Designing a nanobody against a RelE/ParE family toxin

The binder covers a mostly helical face of its target, a type II toxin-antitoxin system RelE/ParE family toxin from Pseudomonadota. This surface mixes acidic, polar and hydrophobic side chains and is bordered by strands and loops.

Target: MRIEWSDEAQLDLVDIQSWIEQSNPRAAETLRAAIASGVGRLSQAPHAFPQGRVVGTREYVVHPNYILIYSIDATVVTVLRLLHARRQYP

Starting nanobody: QVQLQESGGGLVQPGGSLRLSCAASGRTFGINAMSWFRQAPGKEREFVAVAFWVTGRTFYADSVQGRFTVSRDDAKNTVYLQMNSLKPEDTAVYYCAIGKLDEDGDEYDYWGQGTQVTVSA

Predicted starting complex, target first:
């Protein structure tokens, strides 16, 4: 299925990557790879992960400390948010 | 590698304002985000605010939303926390911090020594 990133999810990615890179560039590279692999899995098996705390969303723990929030609509998977697991959500 | 020093704390009446400063020294190249925390007596340290410079986004704890603002002066390697409409429950030692949230359980690698803010009649 096709993957799209919401505007807010794109900003989430930039914020998280820049935050980690300032103190640990190697961890930022590892997270980038985990996110890329996780997005590939969403494209292949979008229903594999639990329904989320918000109706109409699903949650994928892409890294022990990071969760992708996404939705499925017909043939498109939309990544809605990328959040640190300890942050308040919704 | 980086050292953080907070300043600008003090005694203020309810409804008043203070501006805290966090001066960064040492290896400061590439600082792209900074957080503010506070700790009241007998309580755990709590998140106050974070600023992300690349996107320009800022996030605040619900208890300070609309009253506190983070800003940065790159020429001085200093970040600020403008605190308006202060309440007695804002009384705490305020810390600035740099670090990550996704390794080994620690939230931040570098902390300042803190500055006391007291809001009292």
């Amino acid at each position: 299925m096709r993957i799209e990133w919401s505007d807010e999810a794109q900003l989430d990615l930039v914020d998280i990557q820049s935050w980690i890179e300032q103190s640990n560039p190697r961890a930022a590279e590892t997270l980038r790879a985990a996110i890329a692999s996780g997005v590939g899995r969403l494209s292949q098996a979008p229903h594999a992960f639990p329904q989320g705390r918000v109706v109409g969303t699903r949650e994928y723990v892409v890294h022990p400390n990071y969760i992708l929030i996404y939705s499925i609509d017909a043939t498109v998977v939309t990544v809605l948010r990328l959040l640190h697991a300890r942050r308040q959500y919704p | 590698q980086v050292q953080l020093q907070e300043s600008g704390g003090g005694l203020v009446q309810p409804g008043g304002s203070l501006r805290l400063s966090c001066a960064a020294s040492g290896r400061t190249f590439g600082i792209n985000a900074m957080s503010w925390f506070r700790q009241a007596p007998g309580k755990e340290r709590e998140f106050v605010a974070v600023a992300f410079w690349v996107t320009g986004r800022t996030f605040y704890a619900d208890s300070v939303q609309g009253r506190f603002t983070v800003s940065r002066d790159d020429a001085k390697n200093t970040v600020y926390l403008q605190m308006n409409s202060l309440k007695p429950e804002d009384t705490a030692v305020y810390y600035c911090a740099i670090g990550k949230l996704d390794e080994d359980g620690d939230e931040y690698d570098y902390w300042g020594q803190g500055t006391q803010v007291t809001v009292s009649a």

Every structure and outcome here is computed, and no affinity has been measured. Numbering runs sequentially along each chain rather than following an antibody scheme. Each step edits the running best, initially the starting nanobody, and is compared with it. Edited residues are the binder's, and the residues they contact are the target's.

Does G99→Y + E107→Q + Y108→L affect binding? In CDR3, the G99 backbone hydrogen-bonds to W19, E107 grazes R86, and Y108 has no stable contact. It seems to: predicted binding weakens greatly, and the edits are dropped. No reliable pose emerges. Tyrosine may crowd the space beside W19, but any of the edits could be responsible.

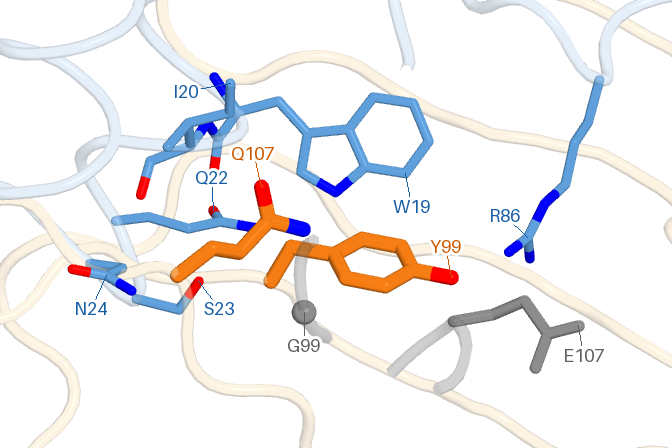
E107→Q and G99→Y near target W19, Q22 and R86, with old side chains grey, new ones orange and target residues blue. The close-ups each come from a single predicted structure, whose polar contacts are dashed; the description keeps to bonds found in a majority of the models.

Is A33→Y + V54→G + D109→T a favourable change? A33 in CDR1 lies against W19 and bonds through its backbone to Q22, V54 in CDR2 touches V14, and D109 makes no lasting contact. No, it is predicted to be very unfavourable. The complex cannot be modelled with confidence. A ring may not fit where alanine sat, and glycine gives up a hydrophobic side chain.

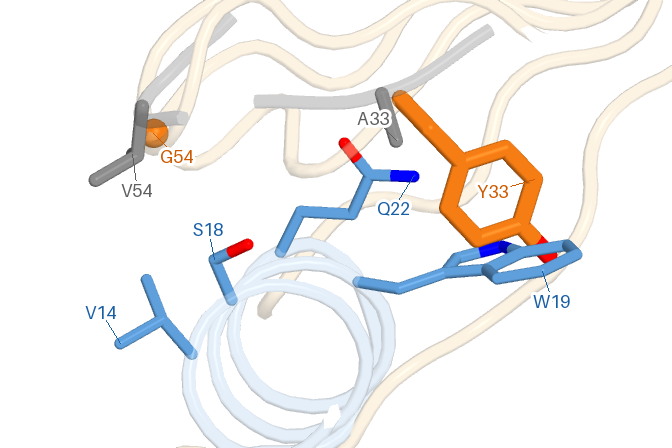
A33→Y and V54→G near target V14, W19 and Q22.

Should you expect L101→G to boost binding? This CDR3 leucine rests against W19 and H84. Yes, a boost is predicted, and this becomes the running best. G101 only brushes I20, S23, N24 and A27, while binder D62 gains a hydrogen bond to target Q88. Removing a side chain may let the loop settle more comfortably, though the contacts alone do not explain the gain.

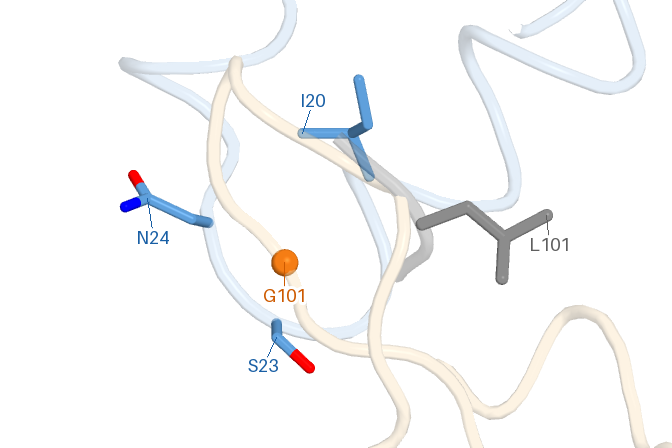
L101→G near target I20, S23 and N24.

Does G30→L + N32→R + G99→V alter binding? G30 grazes Q22, and G99 now lightly touches W19, Q22 and S23. N32 in CDR1 sits against S18 and Q22, hydrogen-bonding to the S18 backbone and through its own backbone to Q22. It seems to: predicted binding weakens, so the edits are discarded. L30 adds no contact, and V99 meets W19 and bonds to it through its backbone. However, R32 lacks the S18 bond and binder Y108 leaves W19, losses that may outweigh the gain.

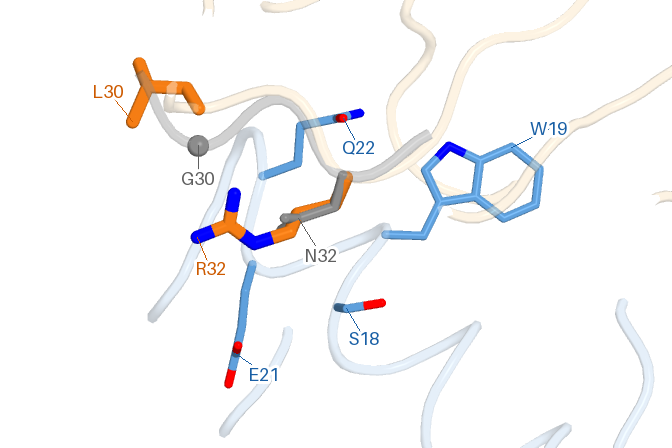
N32→R and G30→L near target S18, E21 and Q22.

Would N32→Y + A33→P + D106→E be favourable? N32 engages S18 and Q22, A33 engages W19 and Q22, and D106 in CDR3 skims H84 and R86. No, the prediction is strongly unfavourable, with no dependable pose. Proline has no backbone NH and restricts the chain, which could disturb the bonding to Q22, though its effect is not isolated.

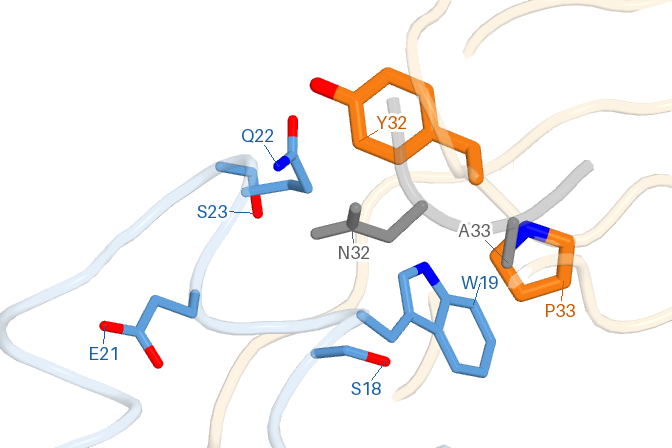
N32→Y and A33→P near target S18, W19 and Q22.

Should you expect a gain from N32→Y + G101→P + D106→G? N32 holds S18 and Q22, G101 brushes the region around N24, and D106 skims H84 and R86. No, expect a steep decline. Y32 keeps its packing and the Q22 bond but loses the S18 bond, and G106 has no stable contact. P101 meets W19 and H84, as leucine did, and binder G99 regains its W19 bond. Restoring those contacts apparently cannot offset the other changes.

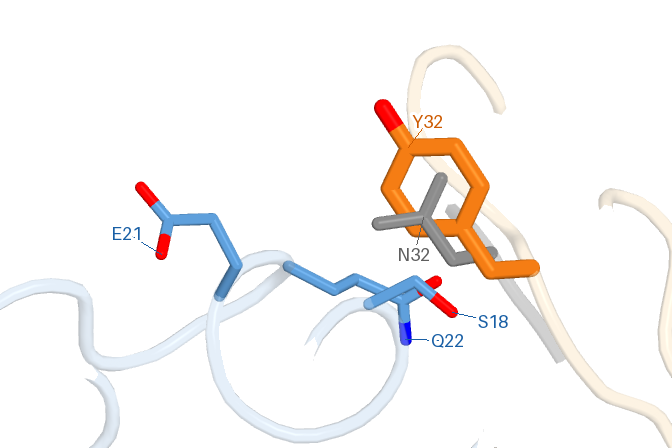
N32→Y near target S18, E21 and Q22.

Does N32→T + F59→W affect binding? N32 still engages S18 and Q22, while F59 in CDR2 lies against R87. It seems to: predicted binding improves, and both edits are carried forward. T32 keeps the S18 and Q22 bonds and adds a side-chain bond to Q22, while W59 reaches W19, H84 and R87. The pose shifts, bringing binder F47 and G99 to W19 as binder Y108 leaves it, and binder D62 now touches target Q88 without a hydrogen bond. Either the hydroxyl or the broader ring could be helping.

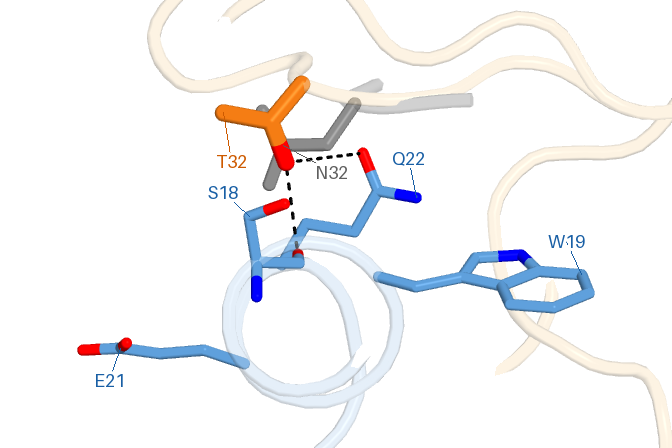
N32→T near target S18, W19 and Q22.

Is T32→Y a favourable change? T32 packs against S18 and hydrogen-bonds to both S18 and Q22. No, it is modelled as highly unfavourable, and no trustworthy pose is found. This lone edit shows that tyrosine suffices to spoil the predicted interface, probably because its rigid ring fits poorly against the helix.

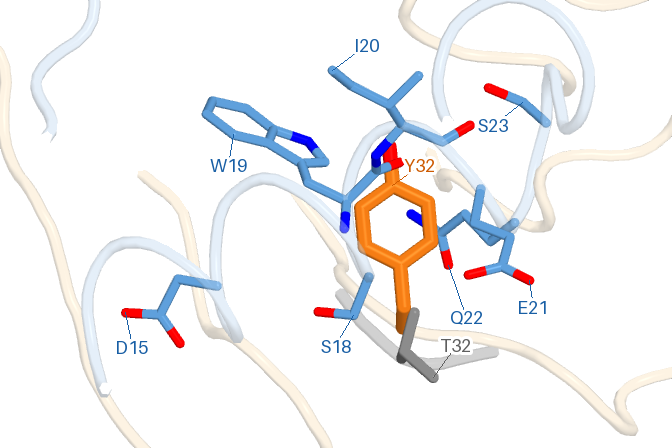
T32→Y near target S18, E21 and Q22.

Should you expect A33→G + R57→I to boost binding? A33 contacts W19 and Q22. R57 in CDR2 forms salt bridges with D12 and D15, lies against L11 and bonds to its backbone, though it is also near the positive R81 and R87. No, expect a large decline. The binder has no convincing placement. Isoleucine cannot pair with the aspartates and glycine removes the methyl group beside W19, so either loss could matter.

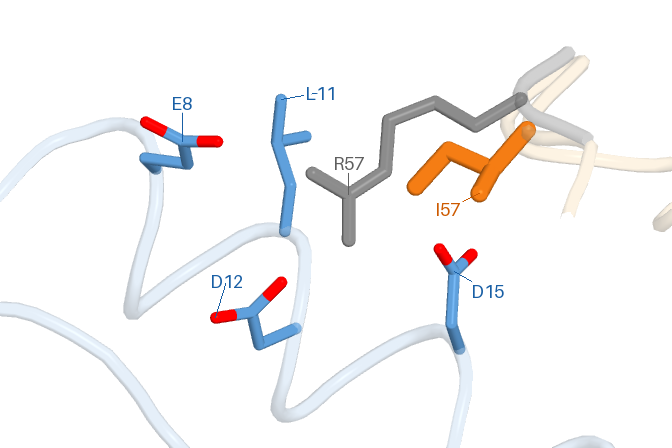
R57→I near target L11, D12 and D15.

Does W59→F change binding? W59 spans W19, H84 and R87. It seems to: predicted binding weakens, and tryptophan stays. F59 only grazes D15 and R87. Binder F47, V50 and G99 lose their W19 contacts, although binder D62 recovers its bond to target Q88. The larger ring probably supports the packing around W19, which suggests it contributed to the earlier gain.

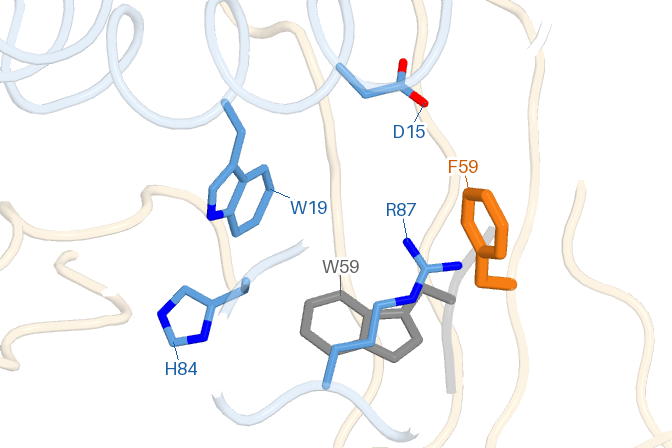
W59→F near target W19, H84 and R87.

Would T32→Y + G99→E + K100→D be favourable? T32 bonds to S18 and Q22, and the G99 backbone to W19. K100 in CDR3 lies along W19 and I20 and hydrogen-bonds to Y66. No, it is predicted to be much worse, without a reliable pose. Acids may suit this hydrophobic patch poorly, but Y32 alone was enough for such a result.

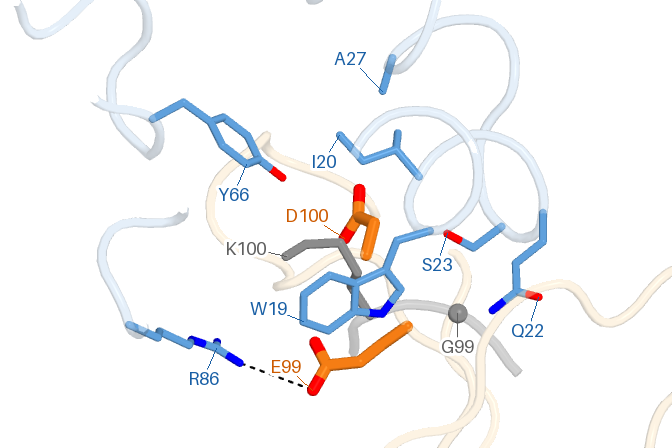
K100→D and G99→E near target W19, I20 and Y66.

Should you expect a boost from V50→Y + K100→Y? V50 in CDR2 touches W19, and K100 contacts W19, I20 and Y66. No, expect a sharp decline. The pose shifts, with Y50 against R87 and Y100 against I16, Y66, H84 and R87, hydrogen-bonding to the last. Other CDR3 residues gain contacts too, but binder T32 loses S18 and binder A33 loses its Q22 bond. The rings seem to win new contacts at the expense of the CDR1 grip.

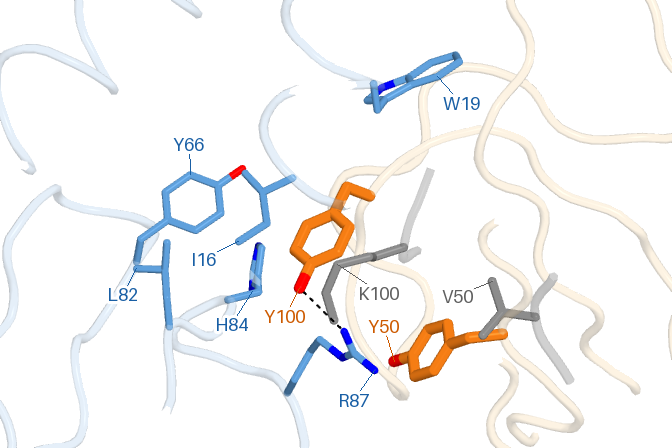
K100→Y and V50→Y near target W19, Y66, H84 and R87.

Does T32→K + V50→Q + Y110→R affect binding? T32 bonds to S18 and Q22, V50 touches W19, and Y110 in CDR3 has no stable contact. It seems to: predicted binding improves, giving a new running best. K32 packs against S18 and E21, forms a salt bridge with E21 and keeps the backbone bond to Q22. Q50 only brushes W19, and R110 finds no steady partner.

As the pose shifts, the backbones of binder G101 and D104 bond to target N24 and N65 respectively. Binder F47 and W59 leave W19, and W59 also leaves H84. The salt bridge and the loop's new bonds plausibly explain the gain, but no single edit can be credited.

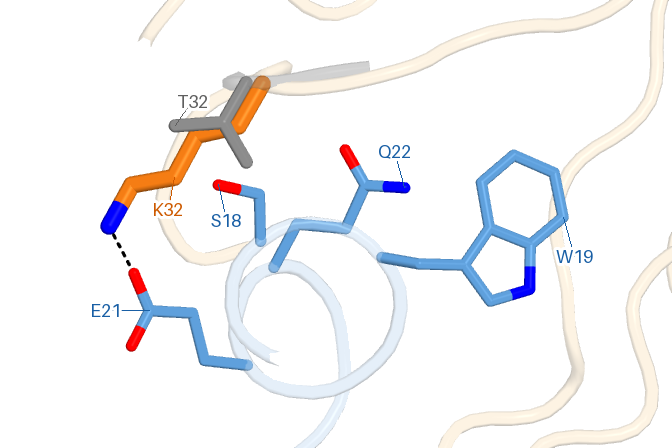
T32→K near target S18, E21 and Q22.

Is F29→P + F52→L + R57→Y a favourable change? F29 in CDR1 rests on Q22, S23 and P25, with a backbone-to-backbone bond to Q22. F52 in CDR2 covers D15 and W19, and R57 engages L11, D12 and D15. No, the prediction is very unfavourable, and the pose is uncertain. Losing aromatic surface, a backbone NH and a positive charge together probably removes too much support.

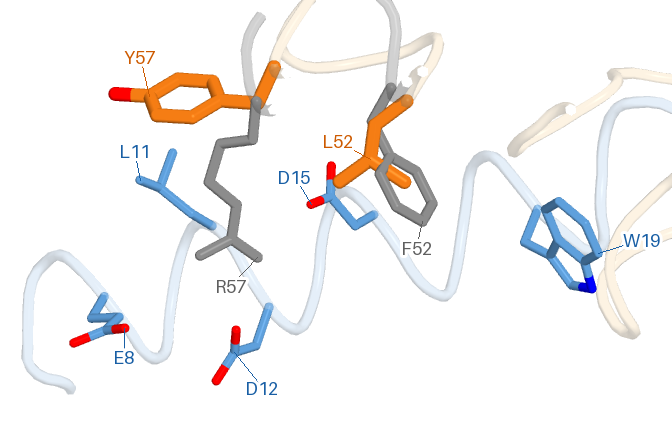
R57→Y and F52→L near target D12, D15 and W19.

Should you expect K32→Y + F52→Y + T55→S to boost binding? K32 contacts S18, E21 and Q22, and F52 covers D15 and W19. T55 in CDR2 nestles against L11, V14 and D15, hydrogen-bonding to D15. No, expect a large drop, with no credible pose. Tyrosine at 32 forfeits the salt bridge and has already fared badly alone, so little can be concluded about the milder edits.

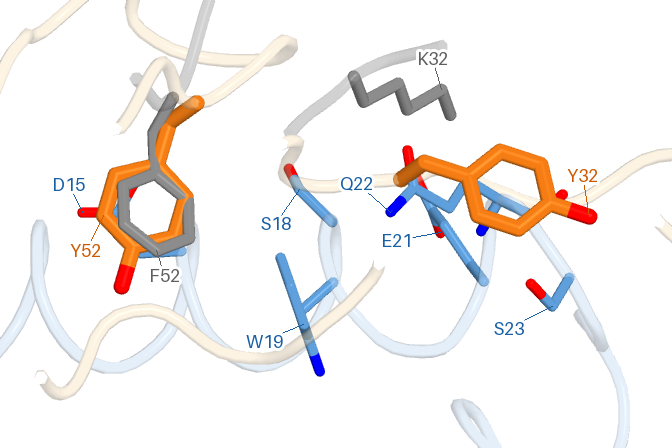
K32→Y and F52→Y near target D15, W19, E21 and Q22.

Does F52→K alter binding? The F52 ring lies against both D15 and W19. It seems to: predicted binding weakens greatly. K52 touches D15 without forming a salt bridge and no longer packs against W19. Binder V54 and E103 pick up contacts, but the bridge from binder K32 to target E21 and the bond from binder D104 to target N65 disappear. Hydrophobic packing on W19 appears more valuable here than a positive charge near D15.

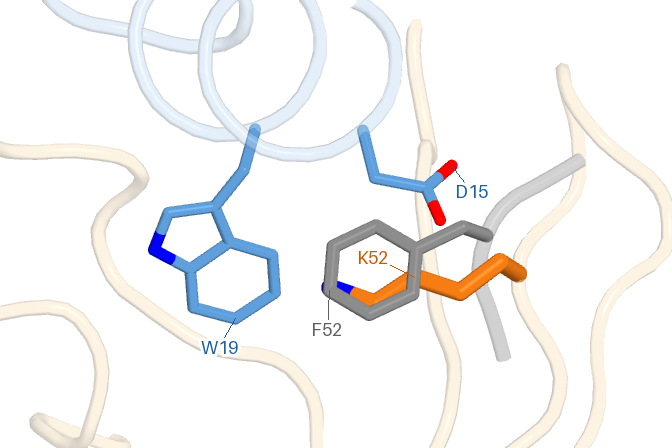
F52→K near target D15 and W19.

Would K32→F + E107→S be favourable? K32 packs against S18, pairs with E21 and bonds to Q22, while E107 now rests against W19. No, it is computed to be far worse. F32 retains contact only with Q22, S107 has no stable partner, and binder D104 loses its bond to target N65. The lost salt bridge and the lost W19 packing may both contribute.

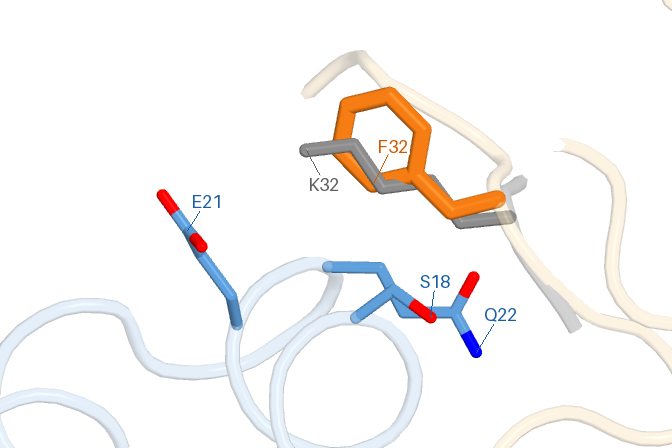
K32→F near target S18, E21 and Q22.

The best design overall carries N32→K + V50→Q + F59→W + L101→G + Y110→R relative to the start. It is predicted to bind far better than the starting nanobody, and its interface is modelled with confidence.

Final nanobody: QVQLQESGGGLVQPGGSLRLSCAASGRTFGIKAMSWFRQAPGKEREFVAQAFWVTGRTWYADSVQGRFTVSRDDAKNTVYLQMNSLKPEDTAVYYCAIGKGDEDGDEYDRWGQGTQVTVSA

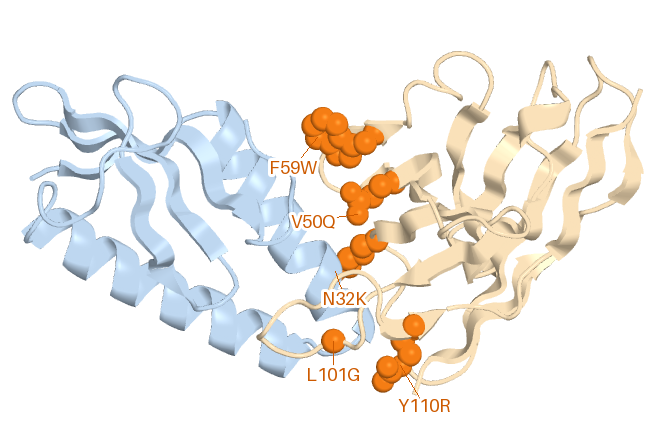
The whole final complex, with the target pale blue, the binder pale orange and side chains that differ from the start as orange spheres.

The predictions favour a binder that follows the target helix from L11 to Q22. At the acidic end, binder R57 supplies a positive charge for target D12 and D15, binder T55 offers a hydroxyl to D15, and binder V54 gives target V14 a hydrophobic partner. Target W19 is flanked by the binder's small A33, aromatic F52 and the side chain of E107. Target Q22 bonds to the backbone of binder F29, K32 and A33, while the flexible K32 side chain reaches target E21. Many of these positions were edited only in combination, so their individual importance is inferred.

The predictions also favour glycine over leucine at binder position 101, in a loop whose backbone ends up bonding to target N24 and N65. Tryptophan beat phenylalanine at binder position 59, though that comparison preceded the last shift in pose. They disfavour tyrosine at binder position 32, and probably phenylalanine too, as well as lysine at 52. Every variant that altered binder A33, R57 or G99 also fared worse, always alongside other edits, and new contacts elsewhere did not make up for loosening the hold on the helix.